Minibinder interface with ferrous iron transport protein A

A phenylalanine in a loop was the most distinctive residue of the binding site on ferrous iron transport protein A from Micrococcales. The site also took in strands bearing alanines and charged side chains, and a helix with leucine and methionine. The structures and outcomes described here were all computed rather than measured, and real binding may differ.

Target sequence: MTLHESPVGASFRVTAVRLSAPAALRLSEMGIRLGTLAYVSQRAAFGGRVVAVAGSRFALDGGTAGLIDVEALAGRP

Starting binder, 74 residues: QNFIYKLGPGPVQVLFVSFMEFLRKEKGLSAKSLSKEELRELLEEFEKKFKDEFKDFFTPEVKERVVDAAFNFN

In the starting model, the binder's first strand paired its backbone with target Ala59 and Asp61. Its first helix lay across the target's strands, and side chains from its first and second helices gathered around target Ala45 and the loop phenylalanine, Phe46. Each design was made from the running best, initially this starting binder. Residues belong to the binder unless marked as the target's.

For this binder, Val14Ile/Glu26Gln was predicted to hinder binding greatly. In the first helix, Val14 had rested against target Gln42 and Ala44, and Glu26 against target Phe46. With one side chain enlarged and the other neutralized, the binder could not be placed reliably on the target, and the effects of the two replacements could not be separated. Neither was kept.

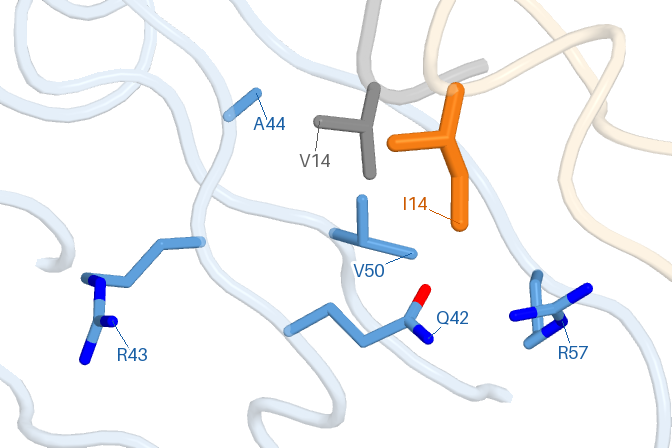
Val14Ile near target Gln42, Ala44 and Val50, with the old side chain in gray, the new one in orange and target residues in blue. Only one of the repeated predictions is pictured each time, with dashes for its possible hydrogen bonds; the description keeps to bonds found in a majority of the models.

The Phe3Asn/Gln13Asp variant was a much weaker predicted binder than the running best. Phe3, in the first strand, had lain against target Asp61 and hydrogen-bonded to it through the backbone, while Gln13, in the first helix, had bonded to the backbone of target Arg57. The design gave no dependable bound arrangement. Loss of the ring may have mattered, as may the exchange of glutamine for a shorter side chain unable to donate a hydrogen bond.

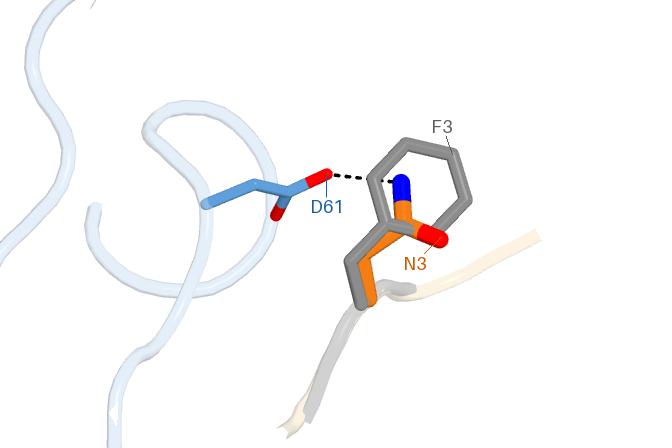
Phe3Asn beside target Asp61.

Against the target, the Phe3His/Phe22Thr variant was computed to perform far worse than the running best. It put a smaller, more polar ring beside target Asp61 and removed the first-helix ring that had met target Phe46. Either could have weakened the packing, but the binder's position became too uncertain to tell.

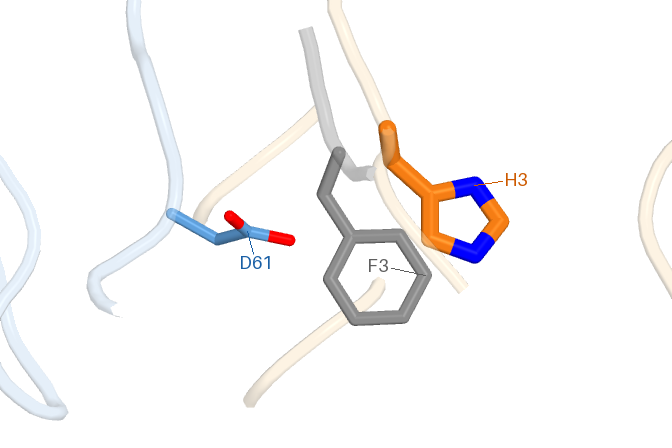
Phe3His next to target Asp61.

With Asn2Lys/Phe54Trp in place, the target was predicted to be engaged worse than by the running best. Asn2, in the opening loop, had hydrogen-bonded to target Thr64, and Phe54, in the second helix, had covered target Ala44 and Ala45. Both new side chains were larger and may have fitted less well, although there was no trustworthy complex in which to check.

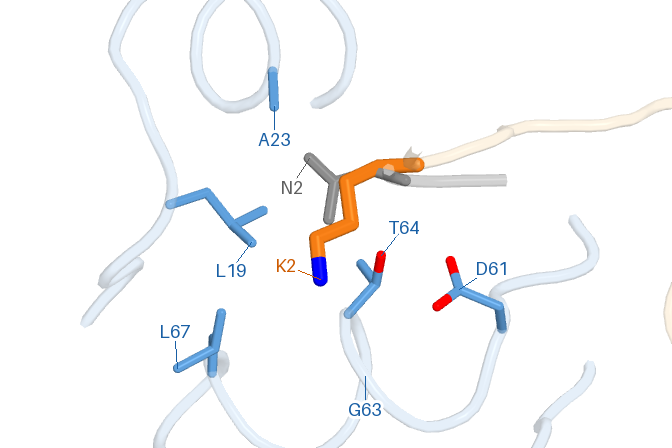
Asn2Lys among target Ala23, Asp61 and Thr64.

Glu53Gln was expected to hinder binding. This second-helix glutamate had made no lasting contact with the target, and without its charge the binder's placement was uncertain. The contacts did not explain the loss.

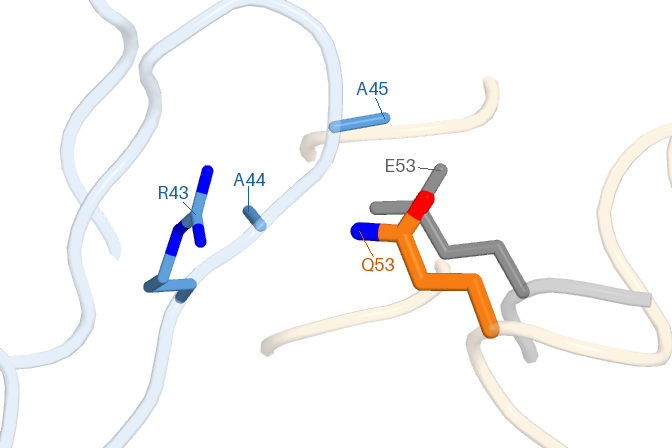
Glu53Gln near target Arg43, Ala44 and Ala45.

The Glu21Thr variant was modelled as a much weaker binder than the running best. Glu21, in the first helix, had leaned on target Phe46 and Asp61, despite sharing the aspartate's negative charge. Removing that repulsion nevertheless left no well-defined complex. The long side chain may have supplied useful packing, or the beta-branched threonine may have suited the helix poorly.

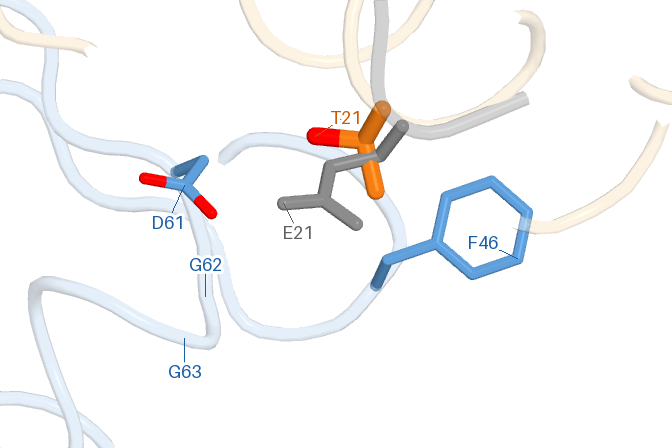
Glu21Thr beside target Phe46 and Asp61.

Against the target, the Glu26Tyr variant performed far worse than the running best in the prediction. Glu26 had touched target Phe46, and a tyrosine could in principle stack on that ring, but no reliable binding mode emerged. The bulkier side chain may have been hard to accommodate. The starting binder remained the running best.

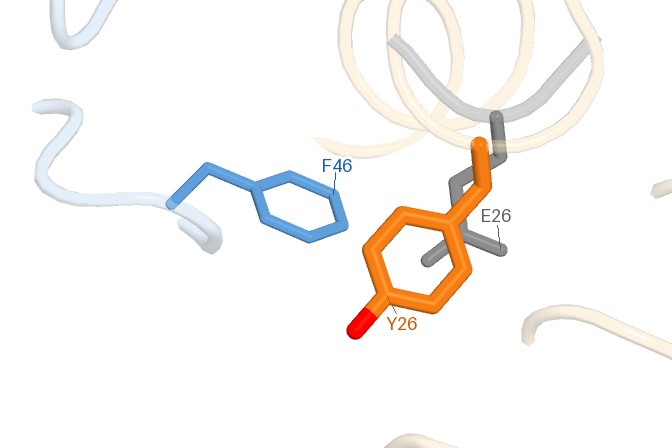
Glu26Tyr next to target Phe46.

With Gly10Glu in place, the target was predicted to be engaged far better than by the running best. Gly10, early in the first helix, had only grazed target Gln42. The glutamate formed a salt bridge with target Arg57, hydrogen-bonded to target Ser41 and lay against target Gln42 and Val50. Elsewhere, Ile4 gained contact with target Thr64, and Lys6 with target Met30. Glutamate probably suited this spot because its methylene groups filled space that glycine had left empty, while its carboxylate reached a positive charge and a hydroxyl. This design became the running best.

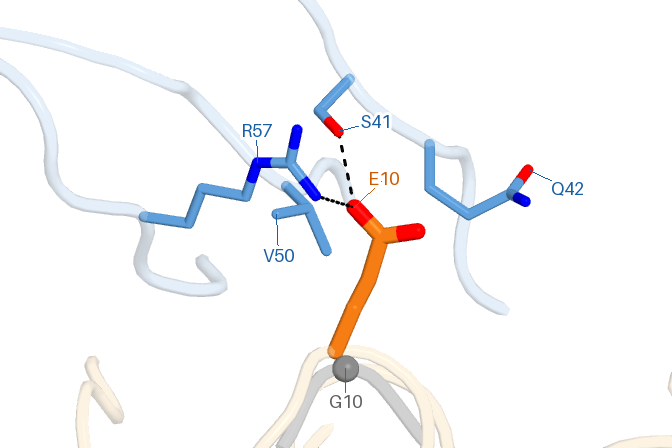
Gly10Glu among target Ser41, Gln42, Val50 and Arg57.

For this binder, Pro9Ser/Phe73Tyr was computed to help binding. Neither loop residue had been in steady contact with the target. Ser9 now brushed target Arg57, and Tyr73 hydrogen-bonded to target Arg26, presumably through its added hydroxyl. Glu10 gained packing against target Arg57 but lost it against target Val50, and Ile4 drew away from target Leu60 and Thr64. The new hydrogen bond and a more flexible approach to the first helix were both plausible causes, and the two replacements were carried forward together.

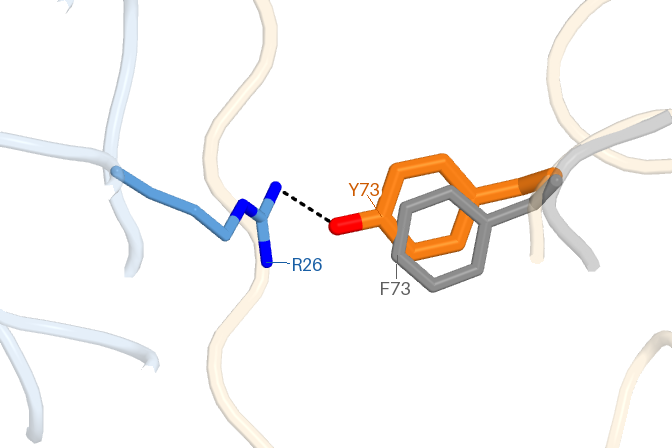
Phe73Tyr beside target Arg26.

The Asn74Gln variant was about the same as the running best in predicted binding. The binder's terminal residue held no stable contact with either the shorter or the longer amide. Ile4 regained its contact with target Thr64 without evident benefit, and the replacement was not kept.

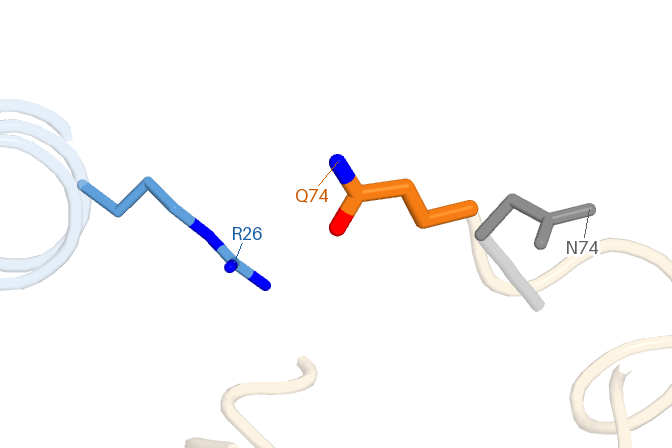
Asn74Gln shown with target Arg26.

Against the target, the Ser33Glu/Leu42Phe variant was expected to perform on par with the running best. Position 33, in a loop, and position 42, in the second helix, stayed out of the interface, which probably explained why the added charge and bulk mattered little. A hydrogen bond from the Ile4 backbone to target Arg26 was lost at no apparent cost. The running best was unchanged.

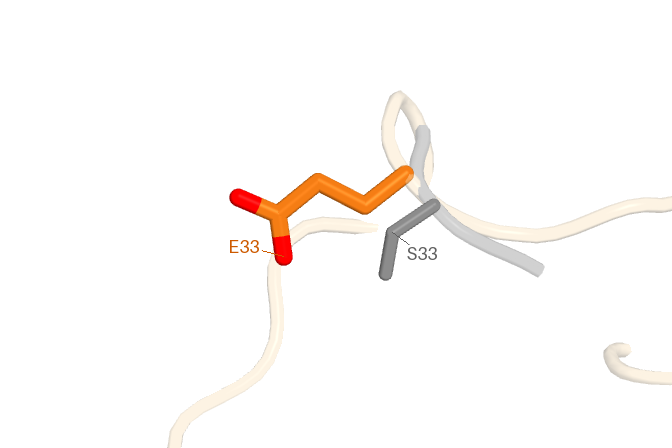
Ser33Glu, with no target residue close enough to be drawn.

With Val17Ile/Glu26Gln in place, the modelled target was engaged about as well as by the running best. In the first helix, Ile17 sat on target Ala59, Leu60 and Asp61 just as valine had, and Gln26 kept the contact with target Phe46, while Glu10 lost its packing against target Arg57. In this background there seemed to be room for an extra carbon at position 17 and no need for a charge at position 26. Neither replacement was adopted.

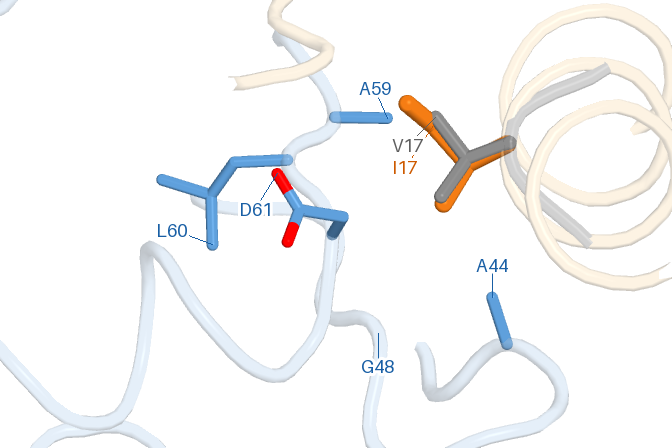
Val17Ile near target Ala59, Leu60 and Asp61.

Glu10Trp/Glu26Lys was predicted to hinder binding severely. Trp10 still touched target Gln42 but lost the glutamate's hydrogen bond to target Ser41 and its contact with target Arg57. Lys26 came away from target Phe46, which Lys25 contacted instead. An uncharged indole was probably a poor substitute for a carboxylate beside serine and arginine, although the charge reversal at position 26 may have shared in the loss.

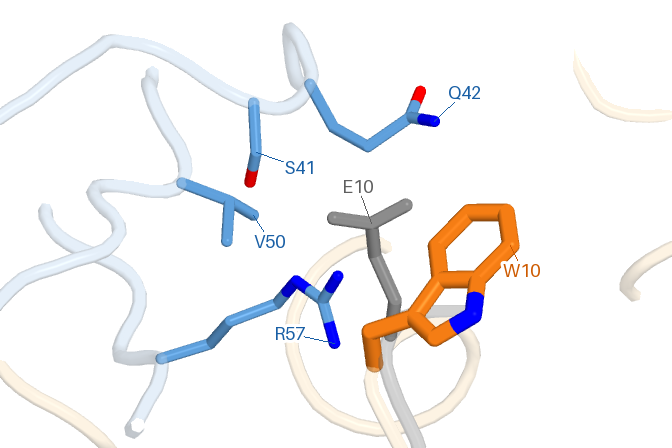
Glu10Trp among target Ser41, Gln42, Val50 and Arg57.

The Phe3Tyr variant was essentially no different from the running best in computed binding. Tyrosine preserved both the backbone hydrogen bonding and the packing against target Asp61, and Glu10 recovered its contact with target Val50. The added hydroxyl found no partner on the target, so the two rings appeared interchangeable. The running best stayed as it was.

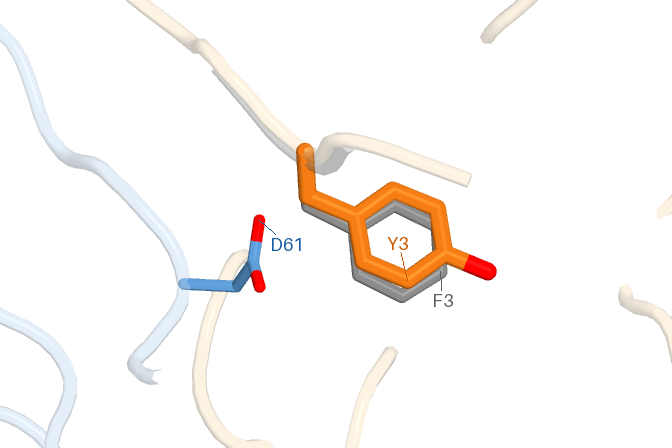
Phe3Tyr beside target Asp61.

Against the target, the Phe54Leu/Tyr73Glu variant was predicted to perform far worse than the running best. Where Phe54 had covered target Ala44 and Ala45, leucine scarcely reached the latter. Glu73 lost the tyrosine's hydrogen bond to target Arg26 and formed no salt bridge in its place, despite the complementary charge. Elsewhere, Arg24 lost a salt bridge with target Asp61, Ile4 exchanged target Phe58 for target Leu60, and Glu10 picked up target Val50. Both new side chains may have been too short for their partners, but their shares in the loss were unknown.

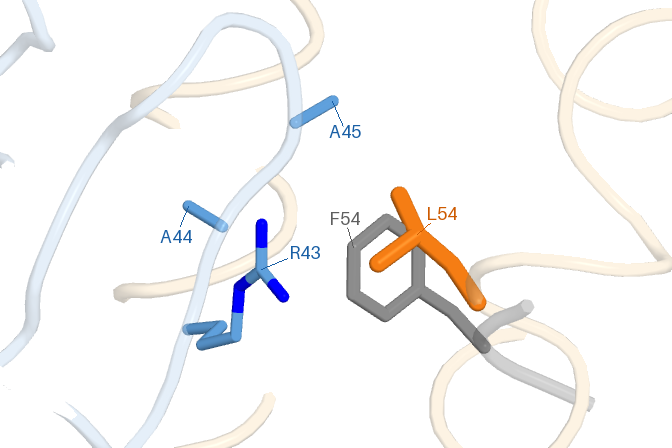
Phe54Leu near target Arg43, Ala44 and Ala45.

With Gln13Ser in place, the target was expected to be engaged far worse than by the running best. Glutamine had lain along target Arg57 and hydrogen-bonded to its backbone, whereas serine made only a glancing contact with target Ala59. Ile4 also lost its packing against target Arg26 and Phe58, and Arg24 its salt bridge with target Asp61. Serine can form hydrogen bonds but apparently lacked the reach, and losing this anchor may have loosened the wider interface.

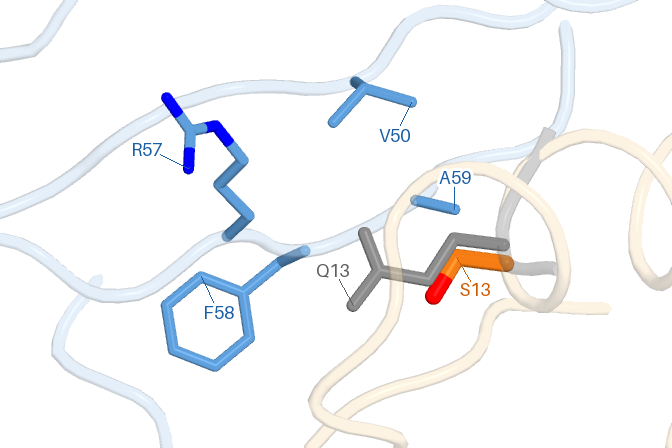
Gln13Ser near target Arg57, Phe58 and Ala59.

For this binder, Phe3Tyr/Leu7Gly was predicted to help binding. Tyr3 kept the same contacts with target Asp61, and position 7, in the loop between the first strand and first helix, had no persistent contact before or after. Glu10 gained packing against target Val50, and Gln13 against target Phe58. Because Phe3Tyr alone had been neutral in the same background, the gain pointed to Leu7Gly, by itself or together with the tyrosine. Glycine may have let the loop turn more easily and the helix settle onto the target. Both replacements were carried forward.

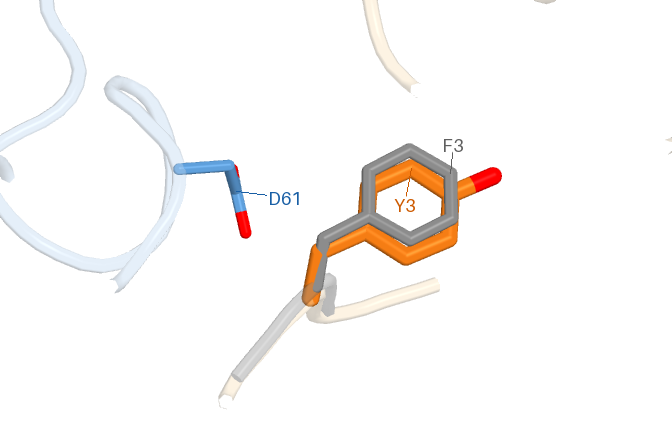
Phe3Tyr next to target Asp61.

The Tyr3Ser/Val14Ile variant was a much weaker binder than the running best in the prediction. Ser3 retained the backbone hydrogen bonding to target Asp61 but lost the ring's packing. Ile14 kept the valine's contacts with target Gln42 and Ala44 and added target Val50. However, Ile4 no longer lay against target Phe58, nor Glu10 against target Gln42, nor Gln13 against target Arg57. The missing ring, a larger side chain wedging the helix outward, or both could have been responsible. The design was set aside.

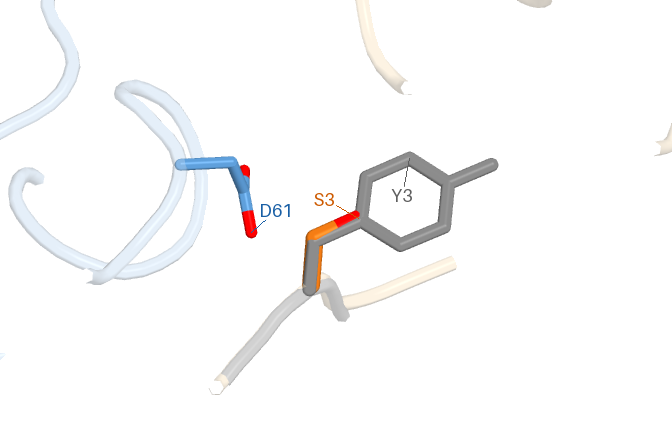
Tyr3Ser beside target Asp61.

Against the target, the Val17Phe variant was computed to perform far worse than the running best. Valine had fitted against target Ala59, Leu60 and Asp61, and with phenylalanine the binder had no convincing placement. Since isoleucine had been tolerated here, the ring probably exceeded the space between the binder's helix and the target's strand.

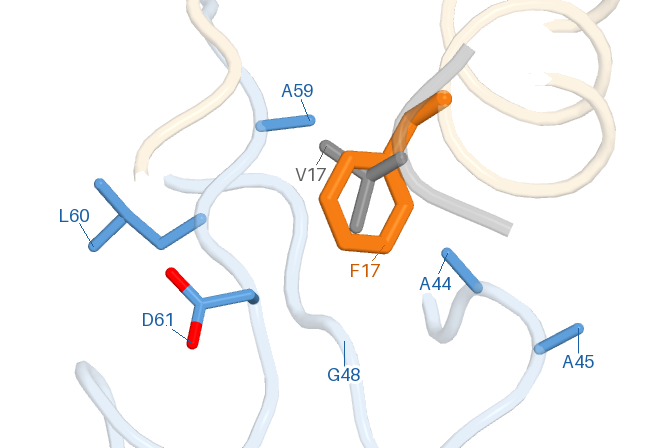
Val17Phe near target Ala44, Gly48, Ala59, Leu60 and Asp61.

The best design overall carried Phe3Tyr/Leu7Gly/Pro9Ser/Gly10Glu/Phe73Tyr. It was predicted to bind far better than the starting binder, and its interface was modelled with confidence.

Final sequence: QNYIYKGGSEPVQVLFVSFMEFLRKEKGLSAKSLSKEELRELLEEFEKKFKDEFKDFFTPEVKERVVDAAFNYN

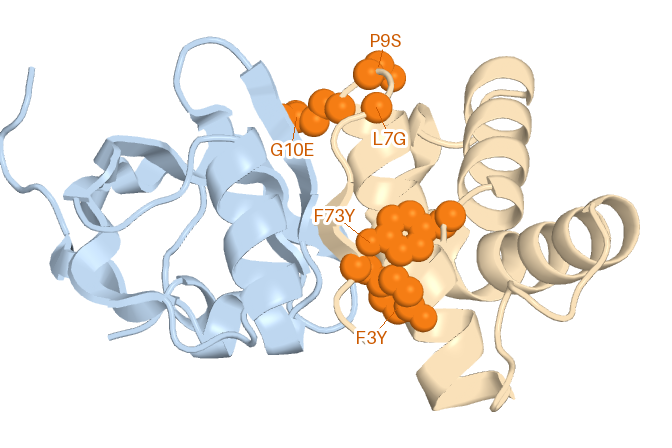
The whole final complex, with the target in pale blue, the binder in pale orange and the side chains that differ from the start as orange spheres.

The predictions favored a binder that paired a short strand with target Ala59 and Asp61 and laid a helix across the target's strands. On the binder's strand, phenylalanine or tyrosine suited position 3, and Ile4 supplied hydrophobic contact with target Leu27, Met30 and Phe58. In the helix, the clearest preferences were glutamate at position 10, facing target Ser41 and Arg57, and glutamine at position 13, long enough to reach the backbone of that arginine. Position 17 accepted valine or isoleucine, and glycine was favored at position 7 in the connecting loop, at least alongside Tyr3.

Around target Ala44, Ala45 and Phe46, the favored designs kept the rings of Phe22, Phe50 and Phe54, along with Val14 and Glu21. In the final model, Tyr73 hydrogen-bonded to target Arg26, while Arg24 and Glu53 formed salt bridges with target Asp61 and target Arg43, respectively. Single replacements argued against serine at position 13 and phenylalanine at 17 and, in the starting binder, against threonine at 21, tyrosine at 26 and glutamine at 53. With less certainty, because the replacements came in pairs, the predictions also disfavored smaller polar residues at position 3, tryptophan at 10, isoleucine at 14 and giving up the phenylalanines at 22 and 54.